Student: Which surface does this nanobody cover on its target, a GreA/GreB family elongation factor from Paraburkholderia?
Target: MRKKIRYLTELDVARLEKSASEPGAPPSREALLDELLDSAEIVEGAQIAANVVTMNSRVTLVDEGSGGSLTWTVVYPQHADIGAGRLNVFSPAGLALLGAKRGDTVRFTPPGGSTQTLKIEKVLFQPEAAGDLAL
Starting nanobody: DVQLVESGGGLVQPGGSLRLSCAASGDISSINAMGWYRQAPGKQRELVATIFDDGTTIYADSVKGRFTISRDNAKNTVYLQMNSLRPEDTAVYYCNAFRLDDDDRPLSYWGQGTLVTVSS

Predicted structure:
Amino acid sequence: MRKKIRYLTELDVARLEKSASEPGAPPSREALLDELLDSAEIVEGAQIAANVVTMNSRVTLVDEGSGGSLTWTVVYPQHADIGAGRLNVFSPAGLALLGAKRGDTVRFTPPGGSTQTLKIEKVLFQPEAAGDLAL
Amino acid sequence: DVQLVESGGGLVQPGGSLRLSCAASGDISSINAMGWYRQAPGKQRELVATIFDDGTTIYADSVKGRFTISRDNAKNTVYLQMNSLRPEDTAVYYCNAFRLDDDDRPLSYWGQGTLVTVSS
């Protein structure tokens, strides 16, 4: 099976590694991050394409089966709030989205649930494209 | 086109507070997000806070709990309330307005910047 290449910024990788190794973090986060990095191309934030989902990006998604839509912002765990649409990056959905591009179809299976298949319709906001040069 | 005018910067002691304002005018109906970025001497410009058209906010980790972004839609003005200021918050603060064009390409509009100095 061909693996889709993920595109991550150097800054996001550094922050994700720090987040995954924090005291009290579930030990599975480091393994999940390592798996993501195995399929990733790491780029400077100034060079990342504006259609890539980066940390703090806001995206619209369409369920290809139902046609239903939703909007998520991909955030670090301490900022997560599902009721406000802030999606924990280490969740199955977050890991499926990070580094993917507009137009990609992502699949993930929530714990205790069935596999979901969503298409990334738009990247409504990407900090790098908006002007976050500390990338 | 969109014009942004910042105000509220100044000199303040550590532990103090400032409130920045950014008034937007022009063709503002298509703006998806407004926010604040800052650039300290010798550093790259970084995101501080963003507020989206539905009221959702994001913050840089370094300012969460100390800074609050808010919007007054009647005045087309975005505010940054900065509390518990530290010397490392010293920077020029820029207002930004962000949208996608008809081809979903990003467009940003910038103010001229307002200087915040935190020093004893």

Tutor: It covers strands around the target's Phe125, edged by Arg58 and Lys122, and the tail from Ala129 to Ala134. Structures and binding effects here are all computed, with nothing measured. Numbering is sequential along each chain, not by an antibody scheme.

Student: The binder's Thr50 in CDR2 and Phe98 in CDR3 touch target Phe125, while its Asn96 and Ser108 hydrogen-bond to target Ala130's backbone. Does Thr50→Pro + Asn96→Arg + Phe98→Leu + Ser108→His improve predicted binding?

Tutor: No, predicted binding is far worse. No reliable complex emerges. Proline may distort the strand, but no mutation is isolated.

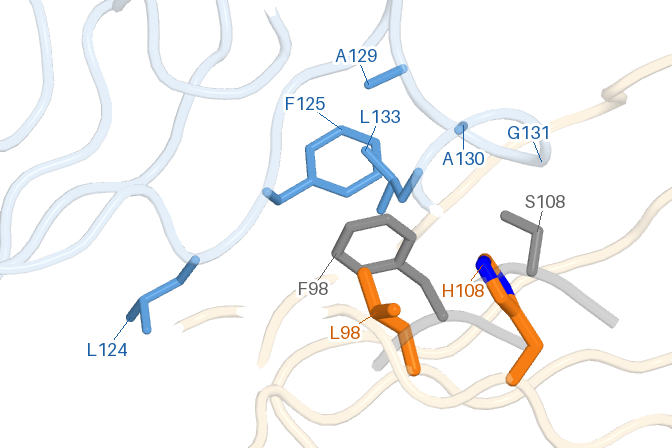
Phe98→Leu and Ser108→His near target Phe125 and Ala130, with old side chains gray, new ones orange and target residues blue. Only one of the repeated predictions is pictured each time, with dashes for its possible hydrogen bonds; the text counts only contacts that most of the models share.

Student: In CDR3, Leu100 touches target Leu124, and Asp104 forms a salt bridge with target Lys122. Is Leu100→Val + Asp104→Glu neutral?

Tutor: No, it's predicted to be detrimental. Val100 keeps Leu124, while Glu104 switches to target Arg102. Either change in reach could be responsible.

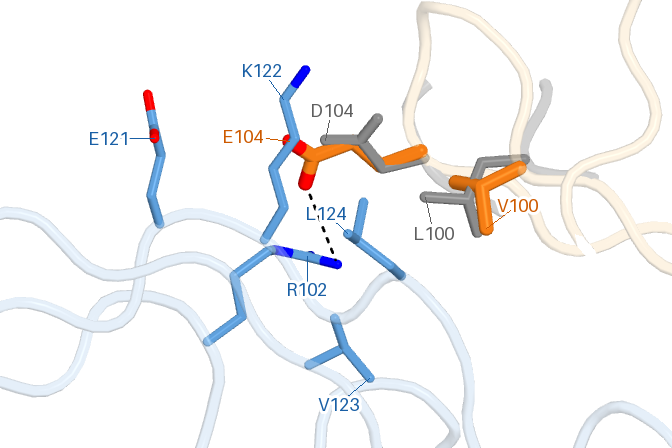
Leu100→Val and Asp104→Glu near target Arg102, Lys122 and Leu124.

Student: Asn32 in CDR1 has no steady target contact. Is weaker binding predicted for Asn32→Asp?

Tutor: No, better binding is predicted, and this becomes the parent. Asp32 makes no steady contact either. Framework Tyr37 gains target Pro127 and Ala130 but loses Asp132, and framework Arg45 loses backbone bonds to the tail. Attraction toward target Lys122 might help, though the contacts don't establish that.

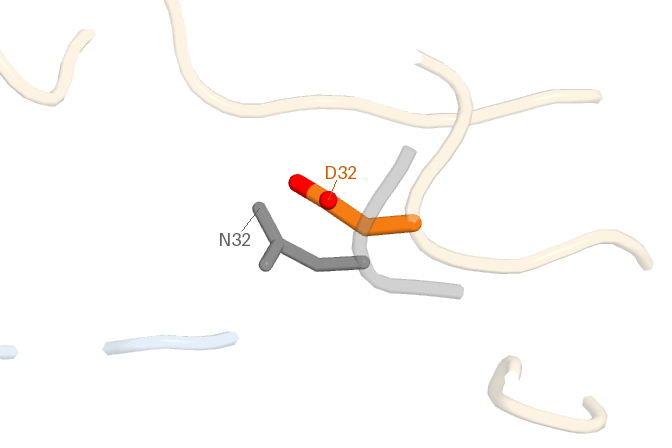
Asn32→Asp, with no target residue near enough to draw.

Student: Ser108 in CDR3 bonds to target Ala130's backbone. With Ser108→Asn, do we lose predicted affinity?

Tutor: Yes, predicted affinity falls sharply. The binder can't be placed with confidence. Perhaps the longer amide fits poorly in this parent's arrangement.

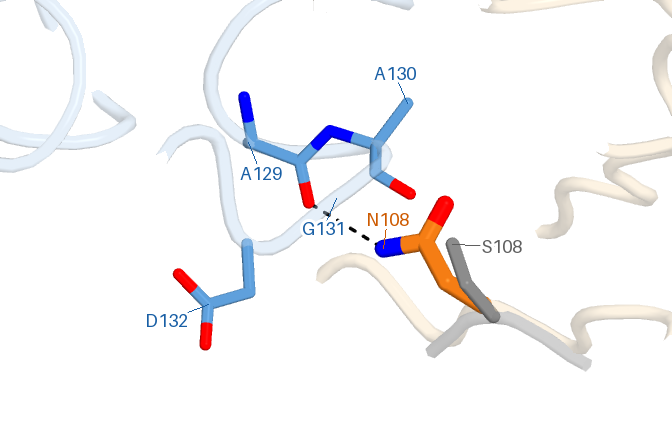
Ser108→Asn beside target Ala129 and Ala130.

Student: Ile58 in CDR2 rests on the target's Asn56, Thr73 and Phe125. Is Ile58→Leu predicted to bind better?

Tutor: No, it's predicted to bind worse. Leucine keeps all three partners, but binder Thr56 stops packing against target Arg58. The different branching may nudge its neighbors.

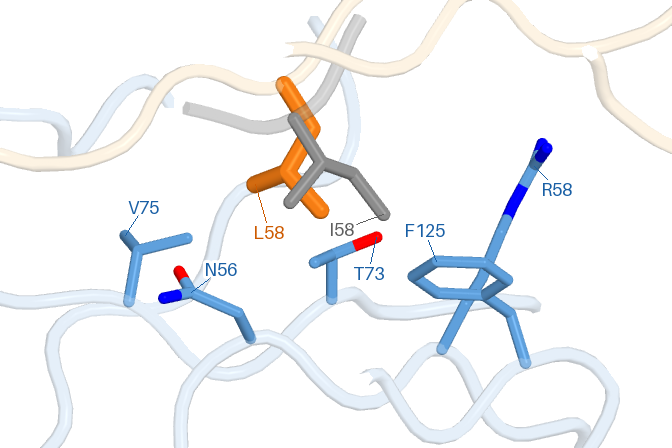
Ile58→Leu near target Asn56, Thr73 and Phe125.

Student: Is Leu100→Ile neutral, given that the leucine lies against target Leu124?

Tutor: No, it's detrimental in the model. The binder shifts, Ile100 meets target Val123 instead, and binder Tyr37 loses target Pro127 and Ala130 while regaining Asp132. Branching near the backbone may suit this position poorly.

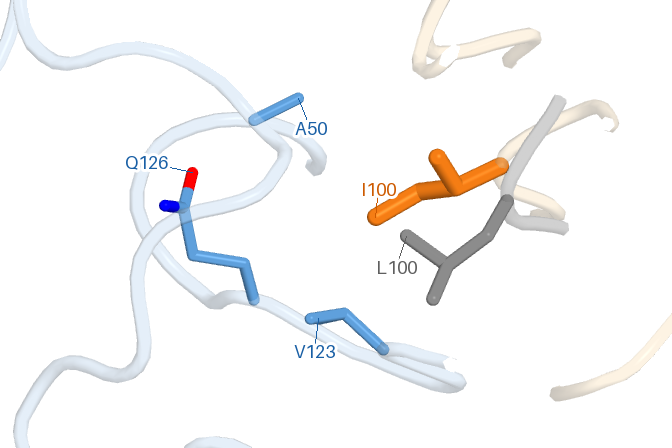
Leu100→Ile near target Ala50 and Val123, with the old binder overlaid on the new pose.

Student: Asn96, at the base of CDR3, bonds to target Ala130's backbone. Is weaker binding expected from Asn96→Ile?

Tutor: Yes, much weaker binding is expected. No dependable pose appears. Isoleucine can't form that bond, and its branched shape may crowd the site.

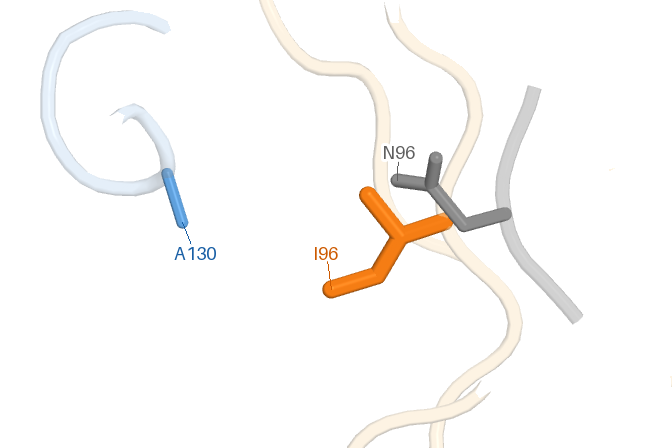
Asn96→Ile beside target Ala130.

Student: Phe52 in CDR2 contacts the target's Arg58 and Phe125, and binder Ile58 also touches that phenylalanine. Does Phe52→Asp + Ile58→Leu cost computed affinity?

Tutor: Yes, computed affinity drops steeply. The pose becomes uncertain. Leucine alone hurts less, so replacing an aromatic ring with a charge beside Phe125 probably adds to the damage.

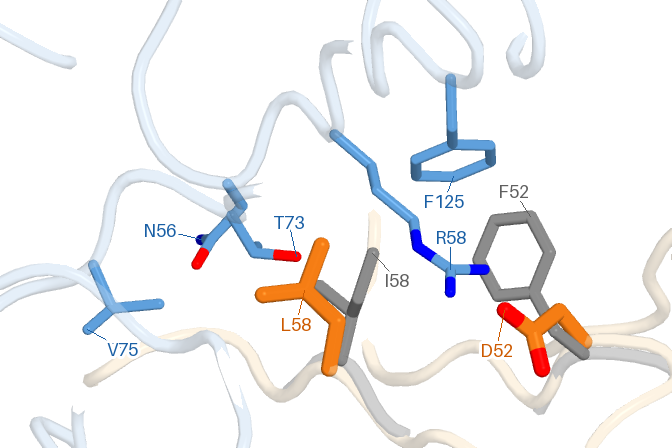
Phe52→Asp and Ile58→Leu near target Arg58 and Phe125, overlaid on the earlier design's pose.

Student: Does Ile58→Val improve modelled binding, where isoleucine touches target Asn56, Thr73 and Phe125?

Tutor: No, predicted binding stays about the same, and the parent stands. Valine keeps Asn56 and Thr73 but not Phe125, and binder Thr56 loses target Arg58. Those lost contacts seem dispensable, which weakens that explanation for leucine's result.

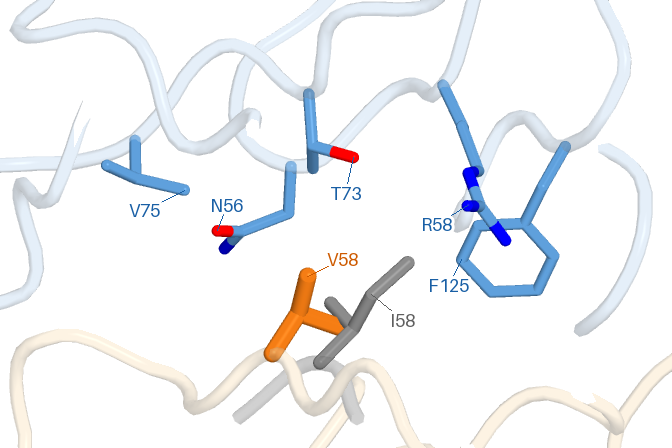
Ile58→Val near target Asn56, Thr73 and Phe125.

Student: Ile28 in CDR1 has no steady contact, Ile58 has those three partners, Pro106 in CDR3 touches target Ala50 and Ala129, and Ser108 bonds to target Ala130. Is Ile28→Leu + Ile58→Leu + Pro106→Ala + Ser108→Asn neutral?

Tutor: No, it's predicted to be beneficial, and all four carry forward. The binder shifts. Asn108 bonds to Ala129's backbone and touches Ala130, Ala106 keeps Ala129, Leu58 loses Thr73, and Leu28 stays clear. Leu58 and Asn108 each hurt alone, so context matters. Removing proline may let CDR3 settle differently, but no mutation earns individual credit.

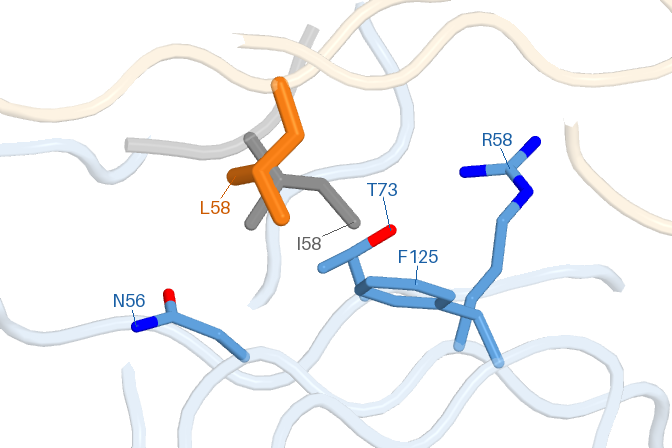
Ile58→Leu near target Asn56, Arg58 and Phe125.

Student: Binder Asp32 now pairs with target Lys122, and Asp104 with target Arg102. Asn96 only grazes target Ala130, and Asn108 bonds to target Ala129. Is weaker binding predicted for Asp32→Thr + Asn96→Pro + Asp104→Arg + Asn108→Leu?

Tutor: Yes, far weaker binding is predicted. There is no trustworthy complex. The side chains behind two salt bridges and a hydrogen bond go together, and Arg104 could repel Arg102.

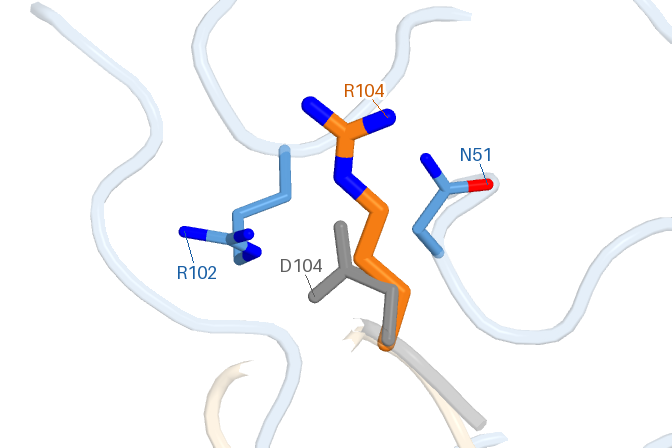
Asp104→Arg near target Asn51 and Arg102.

Student: Thr56 in CDR2 hydrogen-bonds to target Arg58, while Arg99 in CDR3 has no steady contact. With Thr56→Gly + Arg99→Tyr, do we lose predicted affinity?

Tutor: No, we gain predicted affinity, giving a new parent. Gly56 only brushes Arg58 and Tyr99 makes no steady contact, so contacts don't explain it. Glycine might ease the turn, or shedding a positive charge might suit the target's nearby basic residues.

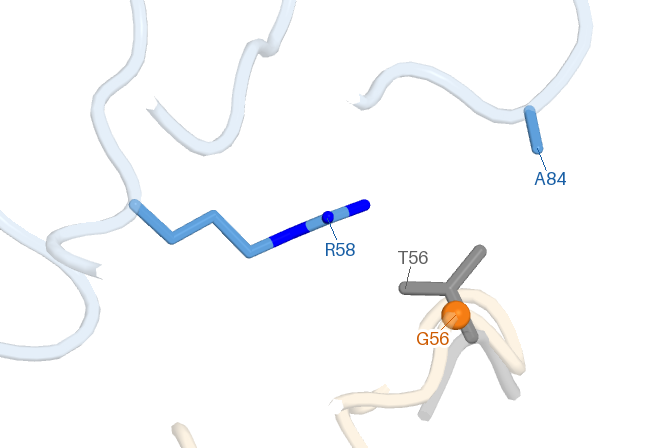
Thr56→Gly near target Arg58 and Ala84.

Student: Binder Leu58 touches target Asn56 and Phe125, and Phe98 spans target Leu124, Phe125, Ala129 and Ala130. Asp104 holds target Asn51 and Arg102, and Asn108 bonds to target Ala129. Is Leu58→Met + Phe98→Tyr + Asp104→Gly + Asn108→Leu expected to bind better?

Tutor: No, modelled binding is far worse. Tyr98 gains a bond to target Gln126's backbone but loses Leu124, and Met58 loses Asn56. Gly104 and Leu108 give up their polar links, which plausibly outweighs the new bond.

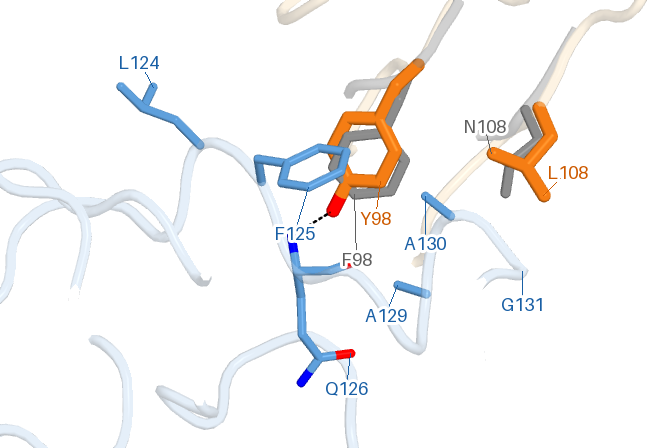
Phe98→Tyr and Asn108→Leu near target Phe125, Gln126 and Ala130.

Student: Binder Phe52 packs against target Arg58 and Phe125, Gly56 grazes that arginine, Asp104 pairs with target Arg102, and Ala106 touches target Ala129. Is Phe52→Trp + Gly56→Leu + Asp104→Ala + Ala106→Lys neutral?

Tutor: No, it's predicted to be very detrimental. No convincing pose is found. Three larger side chains may crowd the interface, while alanine can't form the salt bridge.

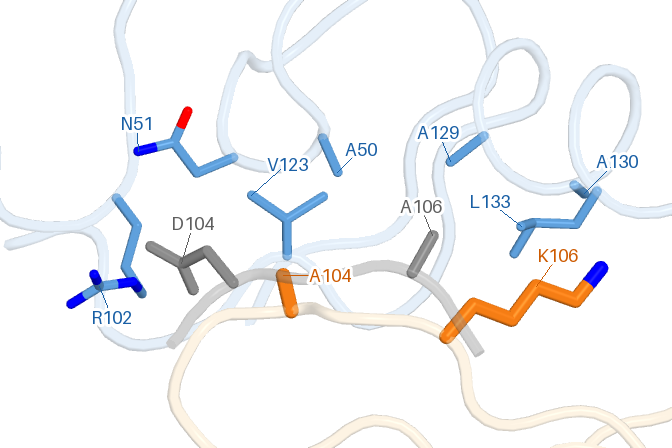
Asp104→Ala and Ala106→Lys near target Asn51, Arg102 and Ala129.

Student: Binder Asp32 and Asp54 pair with target Lys122 and Arg58 respectively, while Phe52 and Phe98 flank target Phe125. Is weaker binding expected from Asp32→Asn + Phe52→Tyr + Asp54→Ser + Phe98→Ile?

Tutor: Yes, far weaker binding is expected. The binder moves to another surface, with Tyr52 and Ile98 around target Ala14 and Ser54 bonding to target Glu17. Losing both charges and altering both rings probably undermines the original site.

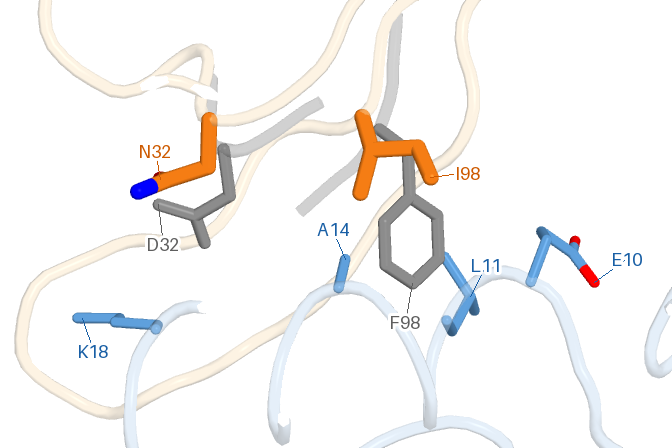
Phe98→Ile and Asp32→Asn near target Leu11, Ala14 and Lys18, with the old binder overlaid on the new pose.

Student: Binder Thr50 touches target Phe125, and Leu100 now sits on target Ala50 and Val123. Does Thr50→Ser + Leu100→Val cost computed affinity?

Tutor: Yes, predicted affinity falls. Both smaller residues only skim their partners. Binder Phe98 also loses target Leu124, and Ala106 loses target Ala129, suggesting looser packing.

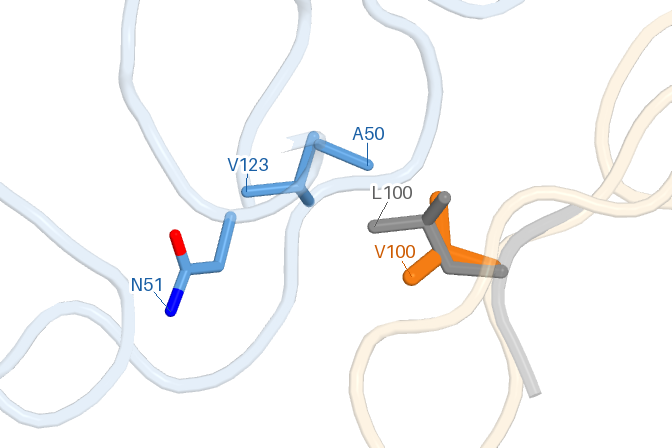
Leu100→Val near target Ala50 and Val123.

Student: Binder Phe52 and Asp54 engage target Arg58, Phe52 and Leu58 touch target Phe125, and Leu100 meets target Ala50 and Val123. Does Phe52→Asp + Asp54→Gln + Leu58→Met + Leu100→Ile improve modelled binding?

Tutor: No, predicted binding is far worse. Asp52 takes over the Arg58 salt bridge but leaves Phe125. Met58 and Ile100 keep their partners, yet binder Tyr37 loses its grip on the tail. Relocating the charge apparently can't replace the ring.

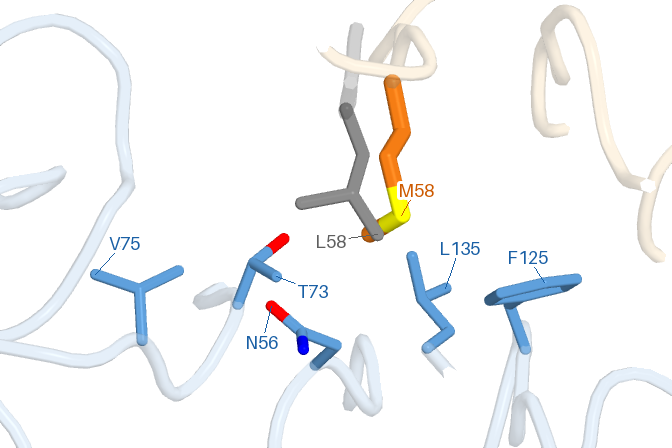
Leu58→Met near target Asn56 and Phe125.

Student: Which design is best overall, and what does this target want?

Tutor: The best carries Ile28→Leu + Asn32→Asp + Thr56→Gly + Ile58→Leu + Arg99→Tyr + Pro106→Ala + Ser108→Asn. It has a confidently modelled interface and is predicted to bind far better than the start.
Final nanobody: DVQLVESGGGLVQPGGSLRLSCAASGDLSSIDAMGWYRQAPGKQRELVATIFDDGGTLYADSVKGRFTISRDNAKNTVYLQMNSLRPEDTAVYYCNAFYLDDDDRALNYWGQGTLVTVSS

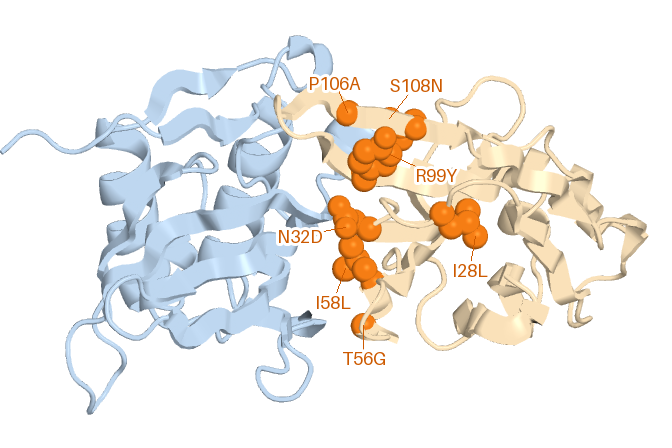
The final complex, with the target pale blue, the binder pale orange and side chains differing from the start as orange spheres.

Tutor: The predictions favor enclosing target Phe125 with the binder's Phe52, Phe98, Thr50 and an aliphatic residue at 58, with Leu100 packing nearby. Around this core, they favor aspartates at binder positions 32, 54 and 104, facing target Lys122, Arg58 and Arg102. The target's tail lies along framework Tyr37, Arg45 and Leu47, and its backbone suits a small polar residue at binder 108, serine or asparagine depending on context.

They disfavor isoleucine at binder 96 or 100, and combinations that replace the two phenylalanines, remove the acidic residues or put leucine at 108. Most of those changes come in groups, so each residue's share remains uncertain.